# A minibinder against a TrmB domain protein

The target was the transcription regulator TrmB N-terminal domain-containing protein from unclassified Candidatus Bathyarchaeota.

Target sequence: MSEIEVRVKLGEMETSFTGKLDDVMEAVFEWLSKVYPAYEAISKIVYEPNLDRLMRECSDLLTITEGGIILRKTGLTAEEAITLSLVGAYIGFRIGKLEKECMTPAELSRTTGKALKTIYNTLASMVKQGRVVRESGEYKLTKLHIAKFVFDLLPRLKE

Starting binder: SEKNEDELIKLYGRLAKELIKAYREAKKNPEKVKEFVELYNKLKKELKKKAKELGFSPKDASYYLAYQPSGNKEAVFFAFAFFYFDITVR

Predicted starting complex, target first:
Amino acid sequence: MSEIEVRVKLGEMETSFTGKLDDVMEAVFEWLSKVYPAYEAISKIVYEPNLDRLMRECSDLLTITEGGIILRKTGLTAEEAITLSLVGAYIGFRIGKLEKECMTPAELSRTTGKALKTIYNTLASMVKQGRVVRESGEYKLTKLHIAKFVFDLLPRLKE
Amino acid sequence: SEKNEDELIKLYGRLAKELIKAYREAKKNPEKVKEFVELYNKLKKELKKKAKELGFSPKDASYYLAYQPSGNKEAVFFAFAFFYFDITVR
């Protein structure tokens, strides 16, 4: 009488749950937390503020100093290294350690160890894709691409 | 764009607040379950339409909305439900 059905489709996975409202909702959440990597990351968000979690998850990937961002991960593509650097700038700005969340191409070149020409070309591509915003010669990730970093790139870097 | 991102999260915040209230009432009062499901489907349509208009894929929208600072399990859950779950009354 008070029963619902929840059908879930995530890519190729499809399943359904039937029962009382709160039983079904809990079953769906628990199932997704186990079988879908992005949803596993979601379970951590529920129990911890996003900024604190991002700082903890990135602590072995970068260090925030008064002078800027130091990457602790090697073997990154230019795009990955730029993304991680800009995540570091975002964190540093949000916690008050850095004055800005944007980085210049020169700063990105120093932080990533990639040649300045590579940085310019990669940034141009990322701007065209809508991944970074260019403001007065400096660059930052959009809020969407901070979120996508958390669900896509970050898990790969922690493997 | 950042403007589109801000517009989407403002809409979601309003819709999620309304839906979570209805969800919590339906947990306490089983006769309200149908009302909750009807509201869910109405708000799902509104959010999906707006996300598409603003240029978000279902994946991008769900990730962005789920990641926002919260600690509210229902808000995180509904960010994904709107794009991936079909809820019906039996």

All structures and outcomes here were predicted by computation, not measured in an assay.

## The binder's helices and terminal strand

The first candidate was p.Val33Leu + p.Asp60Gln + p.Gly71Val. In the starting binder, the initial reference, Val33 rested on target Leu21, Asp60 met target Leu144 and formed a salt bridge with Lys148, and Gly71 grazed target Val46. The modelled interface deteriorated. The binder could not be placed reliably, and no single replacement could be blamed.

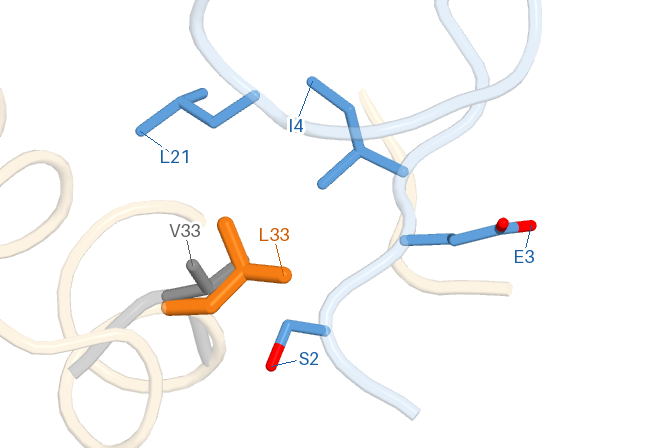
The p.Val33Leu replacement overlaid on the earlier pose, with the old side chain gray, the new one orange, and target Ser2, Glu3, Ile4 and Leu21 blue. The close-ups each come from a single predicted structure, whose polar contacts are dashed; only those that persist from model to model count as bonds in the text.

Next, p.Arg90Lys changed the binder's C-terminal residue, which paired with the backbone of target Glu3 and touched Ile4, Glu5 and Thr18. The modelled interface held steady, so Arg90 stayed. Lysine kept those contacts, suggesting that either long, basic side chain would serve.

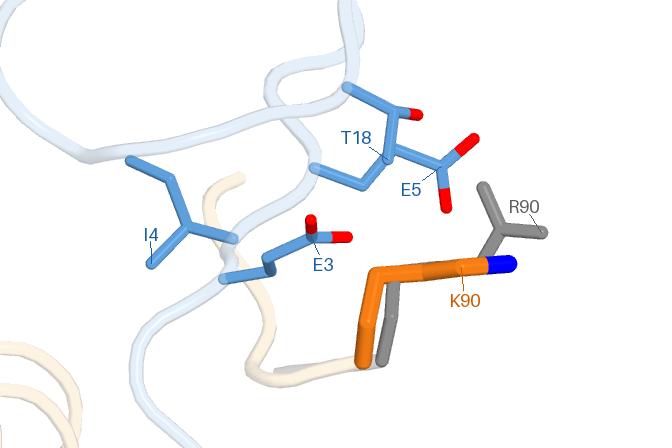
The p.Arg90Lys replacement beside target Glu3, Ile4, Glu5 and Thr18.

## The fourth helix and its neighbours

Binder Phe78 lay against target Met25 before p.Phe78Met. This left the modelled interface much as it was and was not retained. Methionine found no stable partner, so the ring's contact seemed dispensable.

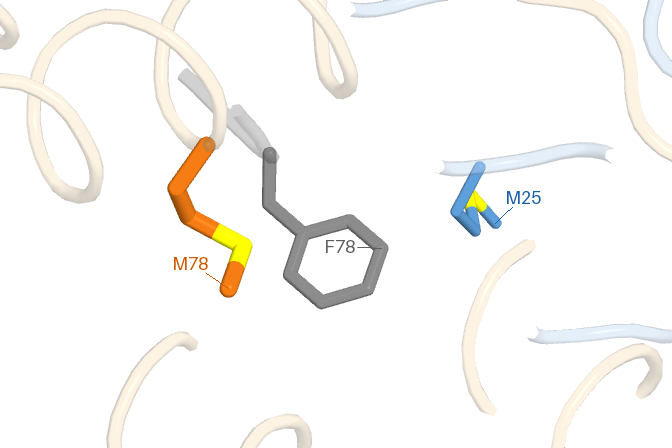
The p.Phe78Met replacement beside target Met25.

Next door, p.Phe77Leu replaced a ring touching target Met25, Val28 and Phe29. The modelled interface improved, and this candidate became the reference. Leucine kept the Met25 contact, while binder Val33 reached target Ser2. A smaller hydrophobic side chain may have sat more comfortably against this target helix.

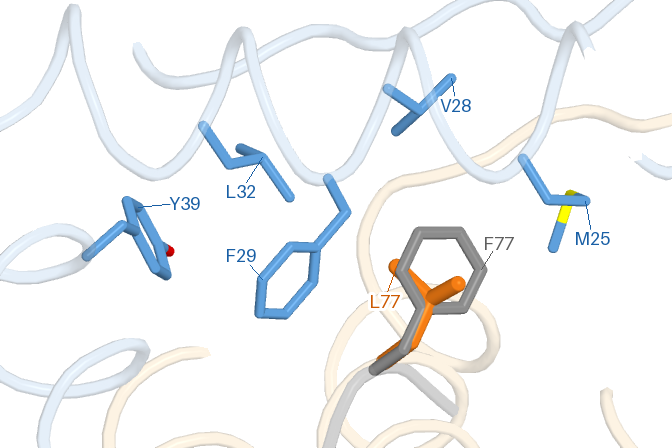
The p.Phe77Leu replacement among target Met25, Val28, Phe29, Leu32 and Tyr39.

The p.Lys73Arg replacement altered a lysine that formed a salt bridge with target Glu26 and leaned on Phe29 and Val46. Little changed in the modelled interface, and the reference stood. Arginine reproduced those contacts, as its similar charge and reach would suggest.

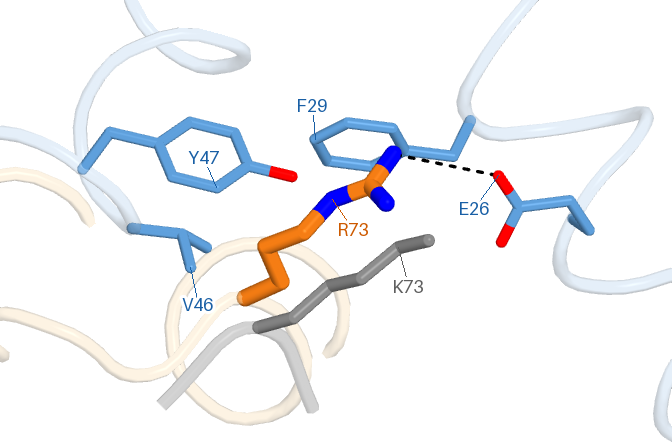
The p.Lys73Arg replacement near target Glu26, Phe29 and Val46.

With p.Tyr84Phe, a hydroxyl was removed from a residue that bonded to the backbone of target Lys9 and touched Leu10. The modelled interface was essentially unchanged, and tyrosine stayed. Both contacts survived, apparently needing no hydroxyl.

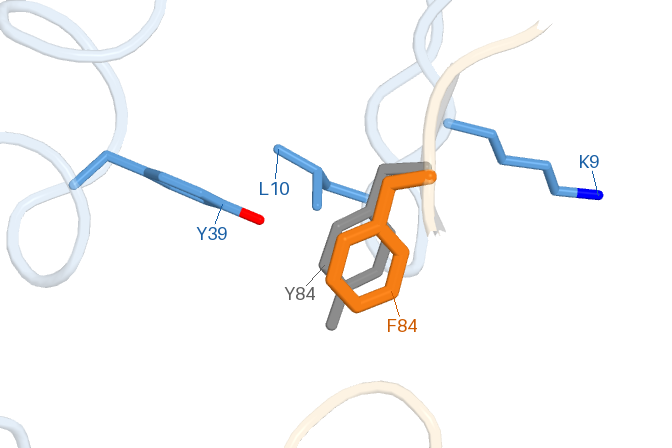
The p.Tyr84Phe replacement near target Lys9, Leu10 and Tyr39.

## The third helix and the hydrophobic patches

Binder Ser62 had no lasting target contact when p.Ser62Ala was tried. The modelled interface neither improved nor deteriorated, leaving the reference in place. Alanine also stayed clear of the target, which probably explained the indifference.

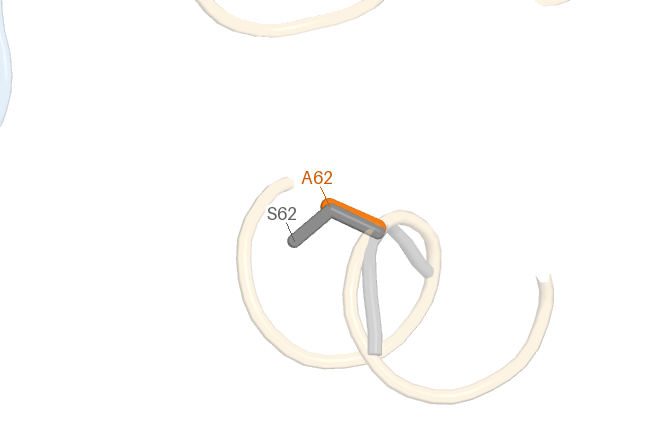
The p.Ser62Ala replacement, with no target residue near enough to draw.

On the binder's strand, p.Phe85Ile replaced a ring lodged among target Val6, Val8, Val28 and Leu32. Here the modelled interface deteriorated. Isoleucine still met Val6 and Val8 on the target strand but lost Val28 and Leu32 on the helix, suggesting that phenylalanine's reach was needed to span the two.

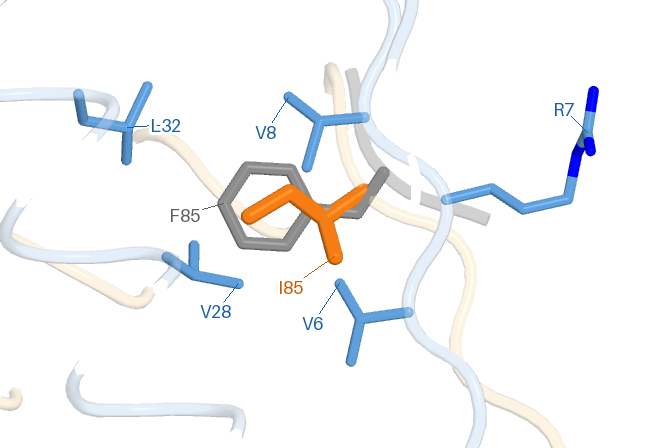
The p.Phe85Ile replacement among target Val6, Val8, Val28 and Leu32.

The p.Tyr67Trp candidate enlarged a ring that contacted target Ile45, Asn50, Ala147, Val150 and Phe151. The modelled interface remained comparable, so Tyr67 stayed. Tryptophan lost Phe151 but kept the rest, including a backbone hydrogen bond to Asn50, so the site seemed to tolerate extra bulk without rewarding it.

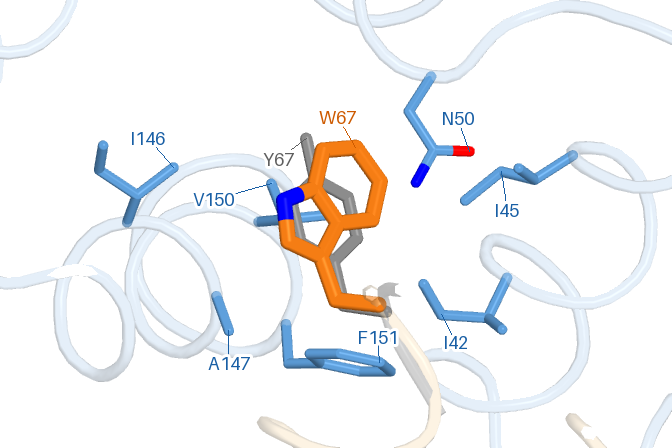
The p.Tyr67Trp replacement near target Ile45, Asn50, Ala147, Val150 and Phe151.

Then came p.Ala26Gln + p.Ala66Glu + p.Leu77Phe. Binder Ala26 brushed target Leu21, Ala66 sat on target Ile42, and Leu77 on target Met25. The modelled interface deteriorated sharply, and no dependable pose emerged. Since the starting binder had accommodated Phe77, larger polar groups beside hydrophobic target residues were plausible culprits, though their effects were not isolated.

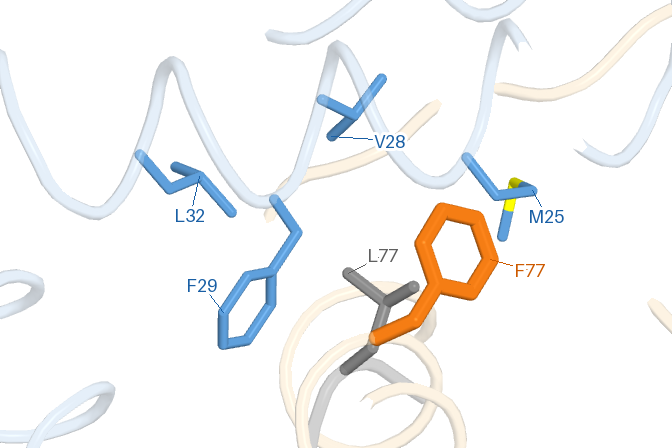
The p.Leu77Phe replacement overlaid on the earlier pose, near target Met25, Val28, Phe29 and Leu32.

In p.Glu18Lys + p.Tyr64Leu + p.Lys73Arg, the outgoing glutamate had no regular target partner, the tyrosine touched target Lys143 and Leu144, and the lysine engaged target Glu26, Phe29 and Val46. Together the replacements improved the modelled interface, and all three entered the reference. Leu64 kept the tyrosine's partners, Arg73 retained Glu26 and Phe29, and binder Tyr63 gained contact with target Lys148 and a hydrogen bond to Asp152. Arg73 alone had been neutral, so the benefit probably came from another replacement or the combination.

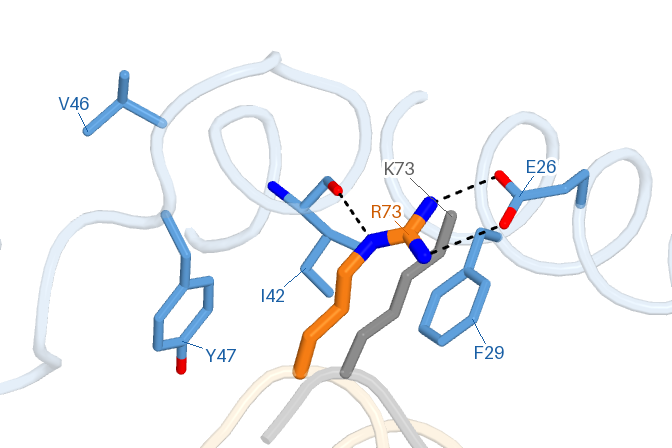
The p.Lys73Arg replacement beside target Glu26, Phe29, Ile42 and Val46.

## Around the target's N-terminal strands and helix

The p.Ala26Met replacement lengthened a side chain that only just reached target Leu21. The modelled interface deteriorated. Methionine did settle against Leu21, while binder Phe78 lost target Met25. That contact had seemed dispensable earlier, so crowding was a possible cause, but the contacts gave no clear answer.

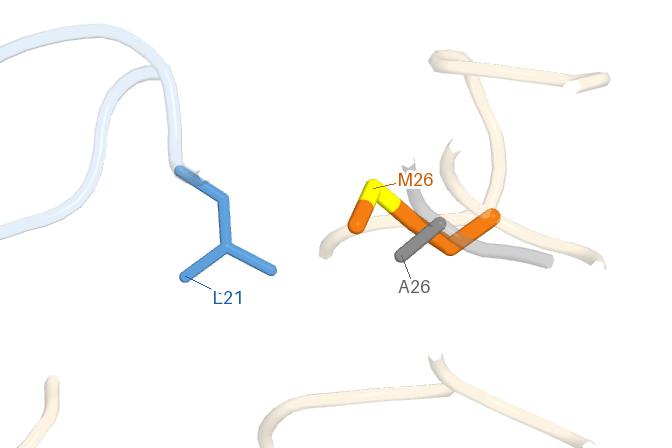
The p.Ala26Met replacement beside target Leu21.

On this reference, p.Tyr84Phe was tried again, with the tyrosine still engaging target Lys9 and Leu10. It made no appreciable difference to the modelled interface and was set aside. The backbone bond and packing persisted, again implying little role for the hydroxyl.

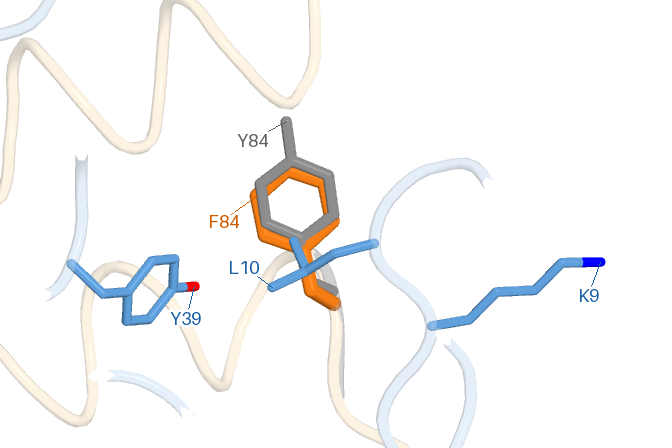
The p.Tyr84Phe replacement beside target Lys9, Leu10 and Tyr39.

Binder Val37, shortened by p.Val37Ala, had made only glancing contact with target Ile4. A deterioration of the modelled interface followed. Alanine had no steady target contact, and binder Glu5 and Phe78 lost their packing against target Leu144 and Met25, respectively. Valine may have helped support the binder's own fold.

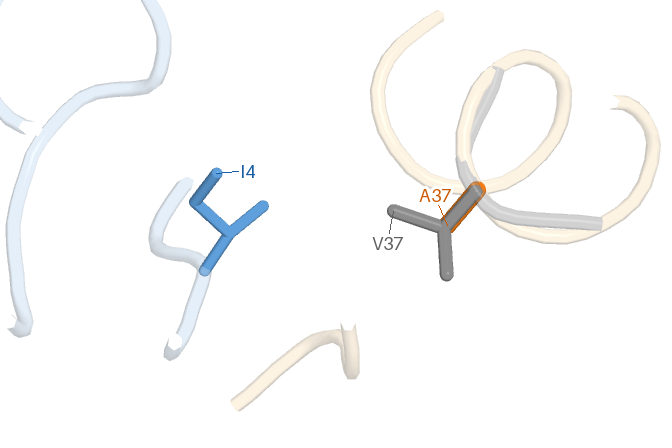
The p.Val37Ala replacement near target Ile4.

Another candidate combined p.Arg73Pro + p.Asp86Glu + p.Thr88Ser. Binder Arg73 engaged target Glu26 and Phe29, while Asp86 and Thr88 paired with the backbones of target Arg7 and Glu5. The modelled interface stayed about level, and none was kept. Proline gave up the salt bridge and merely skimmed target Phe29 and Tyr47, suggesting that the bridge was not essential. The strand pairing survived, as expected of main-chain bonds.

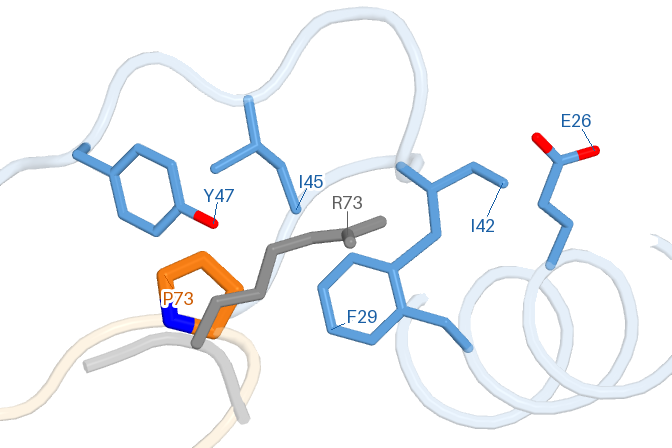
The p.Arg73Pro replacement near target Glu26, Phe29 and Tyr47.

## The turn facing target Asn50

At the end of the binder's third helix, p.Pro69Ala replaced a proline that lightly touched target Asn50 and Arg94. The modelled interface improved, and Ala69 joined the reference. Alanine itself made no persistent contact, but binder Lys59 gained a salt bridge to target Asp152, and binder Glu2 and Lys27 met target Thr142 and Asp22. Removing proline's backbone constraint may have let the helices settle differently.

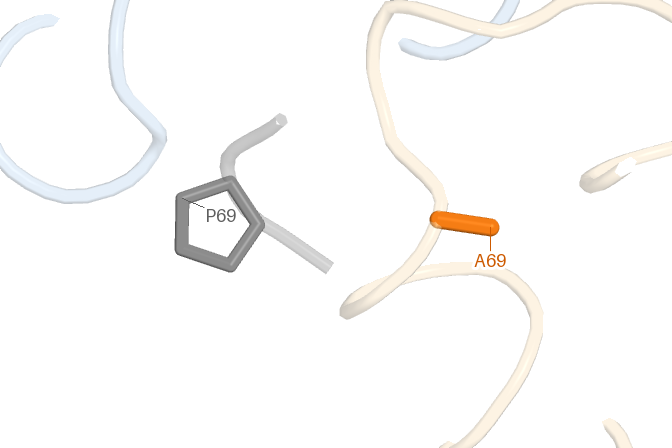
The p.Pro69Ala replacement, with the old binder overlaid on the new pose and no target residue near enough to draw.

Before p.Tyr67Phe + p.Arg73Lys + p.Thr88Lys, the tyrosine contacted target Asn50, Ile146, Ala147 and Val150, the arginine met target Glu26, Phe29 and Ser43, and the threonine paired with target Glu5. With these replacements the modelled interface deteriorated. The new residues kept most partners, although Lys73 traded target Ser43 for Val46. Nearby, binder Ser70 lost its packing against target Ile42 and its hydrogen bond to Arg53, a possible cause that could not be traced to one replacement.

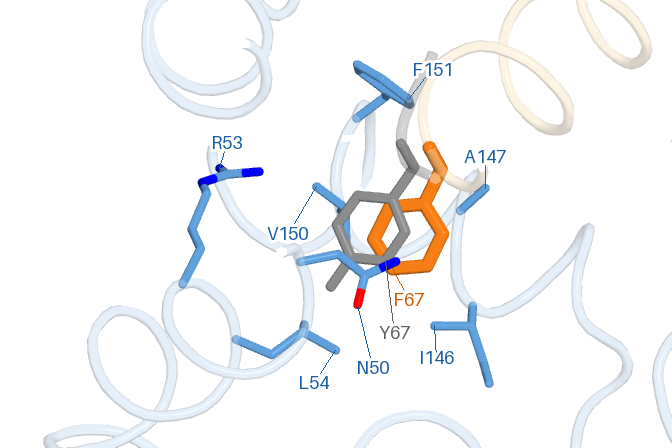
The p.Tyr67Phe replacement near target Asn50, Arg53, Ile146, Ala147 and Val150.

The p.Asp6Glu + p.Ser70Leu + p.Ile87Thr candidate changed an aspartate bridged to target Lys143, a serine hydrogen-bonded to target Asn50, Arg53 and the Ile42 backbone, and an isoleucine resting on target Val6. The modelled interface deteriorated. Binder Glu6 and Thr87 kept their partners, but Leu70 offered only packing against target Ile42 and Asn50, and binder Gly71 lost its backbone bond to Ile42. Loss of this polar network was a likely reason, though the other replacements may have contributed.

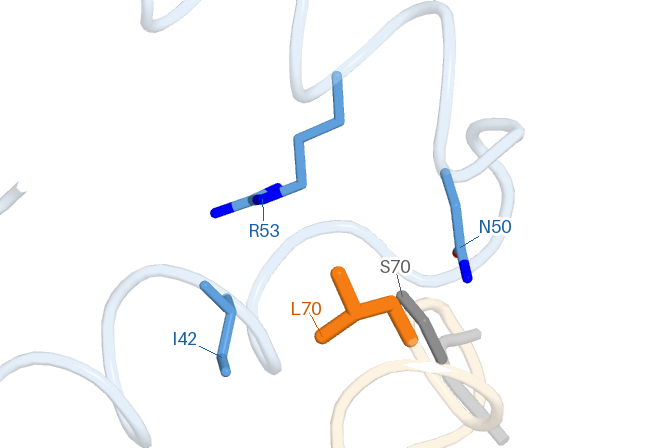
The p.Ser70Leu replacement beside target Ile42, Asn50 and Arg53.

## The whole interface

The best design carried p.Glu18Lys + p.Tyr64Leu + p.Pro69Ala + p.Lys73Arg + p.Phe77Leu. Its modelled interface was confidently predicted and had improved greatly over the start.

Final binder: SEKNEDELIKLYGRLAKKLIKAYREAKKNPEKVKEFVELYNKLKKELKKKAKELGFSPKDASYLLAYQASGNREAVLFAFAFFYFDITVR

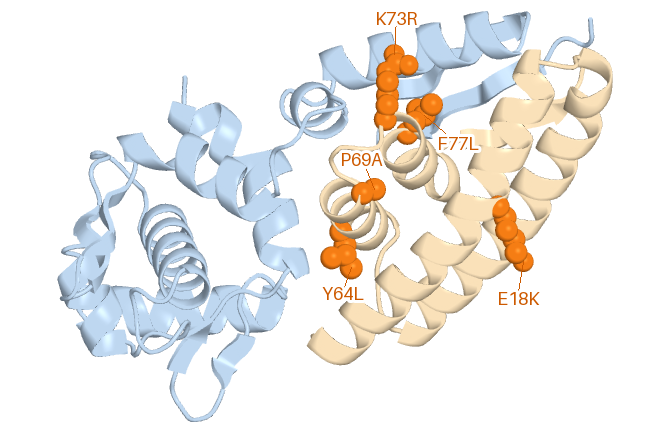
The final complex, with the target pale blue, the binder pale orange and side chains differing from the start as orange spheres.

The predictions favored a binder whose residues 84, 86, 88 and 90 paired through their backbones with target Lys9, Arg7, Glu5 and Glu3. Conservative replacements were tolerated there, whereas position 85 preferred a ring that reached target Val28 and Leu32. Elsewhere on the binder, they favored leucine at 77 against target Met25, an aromatic residue at 67 against target Ala147 and Val150, and alanine over proline at 69. Less certainly, they favored a small hydrogen-bonding residue at 70 and leucine at 64. Binder Glu2, Asp6, Lys59 and Asp60 complemented the charges of the target's C-terminal region, though none was tested alone.

The predictions argued against enlarging binder Ala26, trimming Val37 or Phe85 and, tentatively, placing a charge at 66. More contact was not always better, since leucine at 77 touched less of the target than phenylalanine and still improved the modelled interface.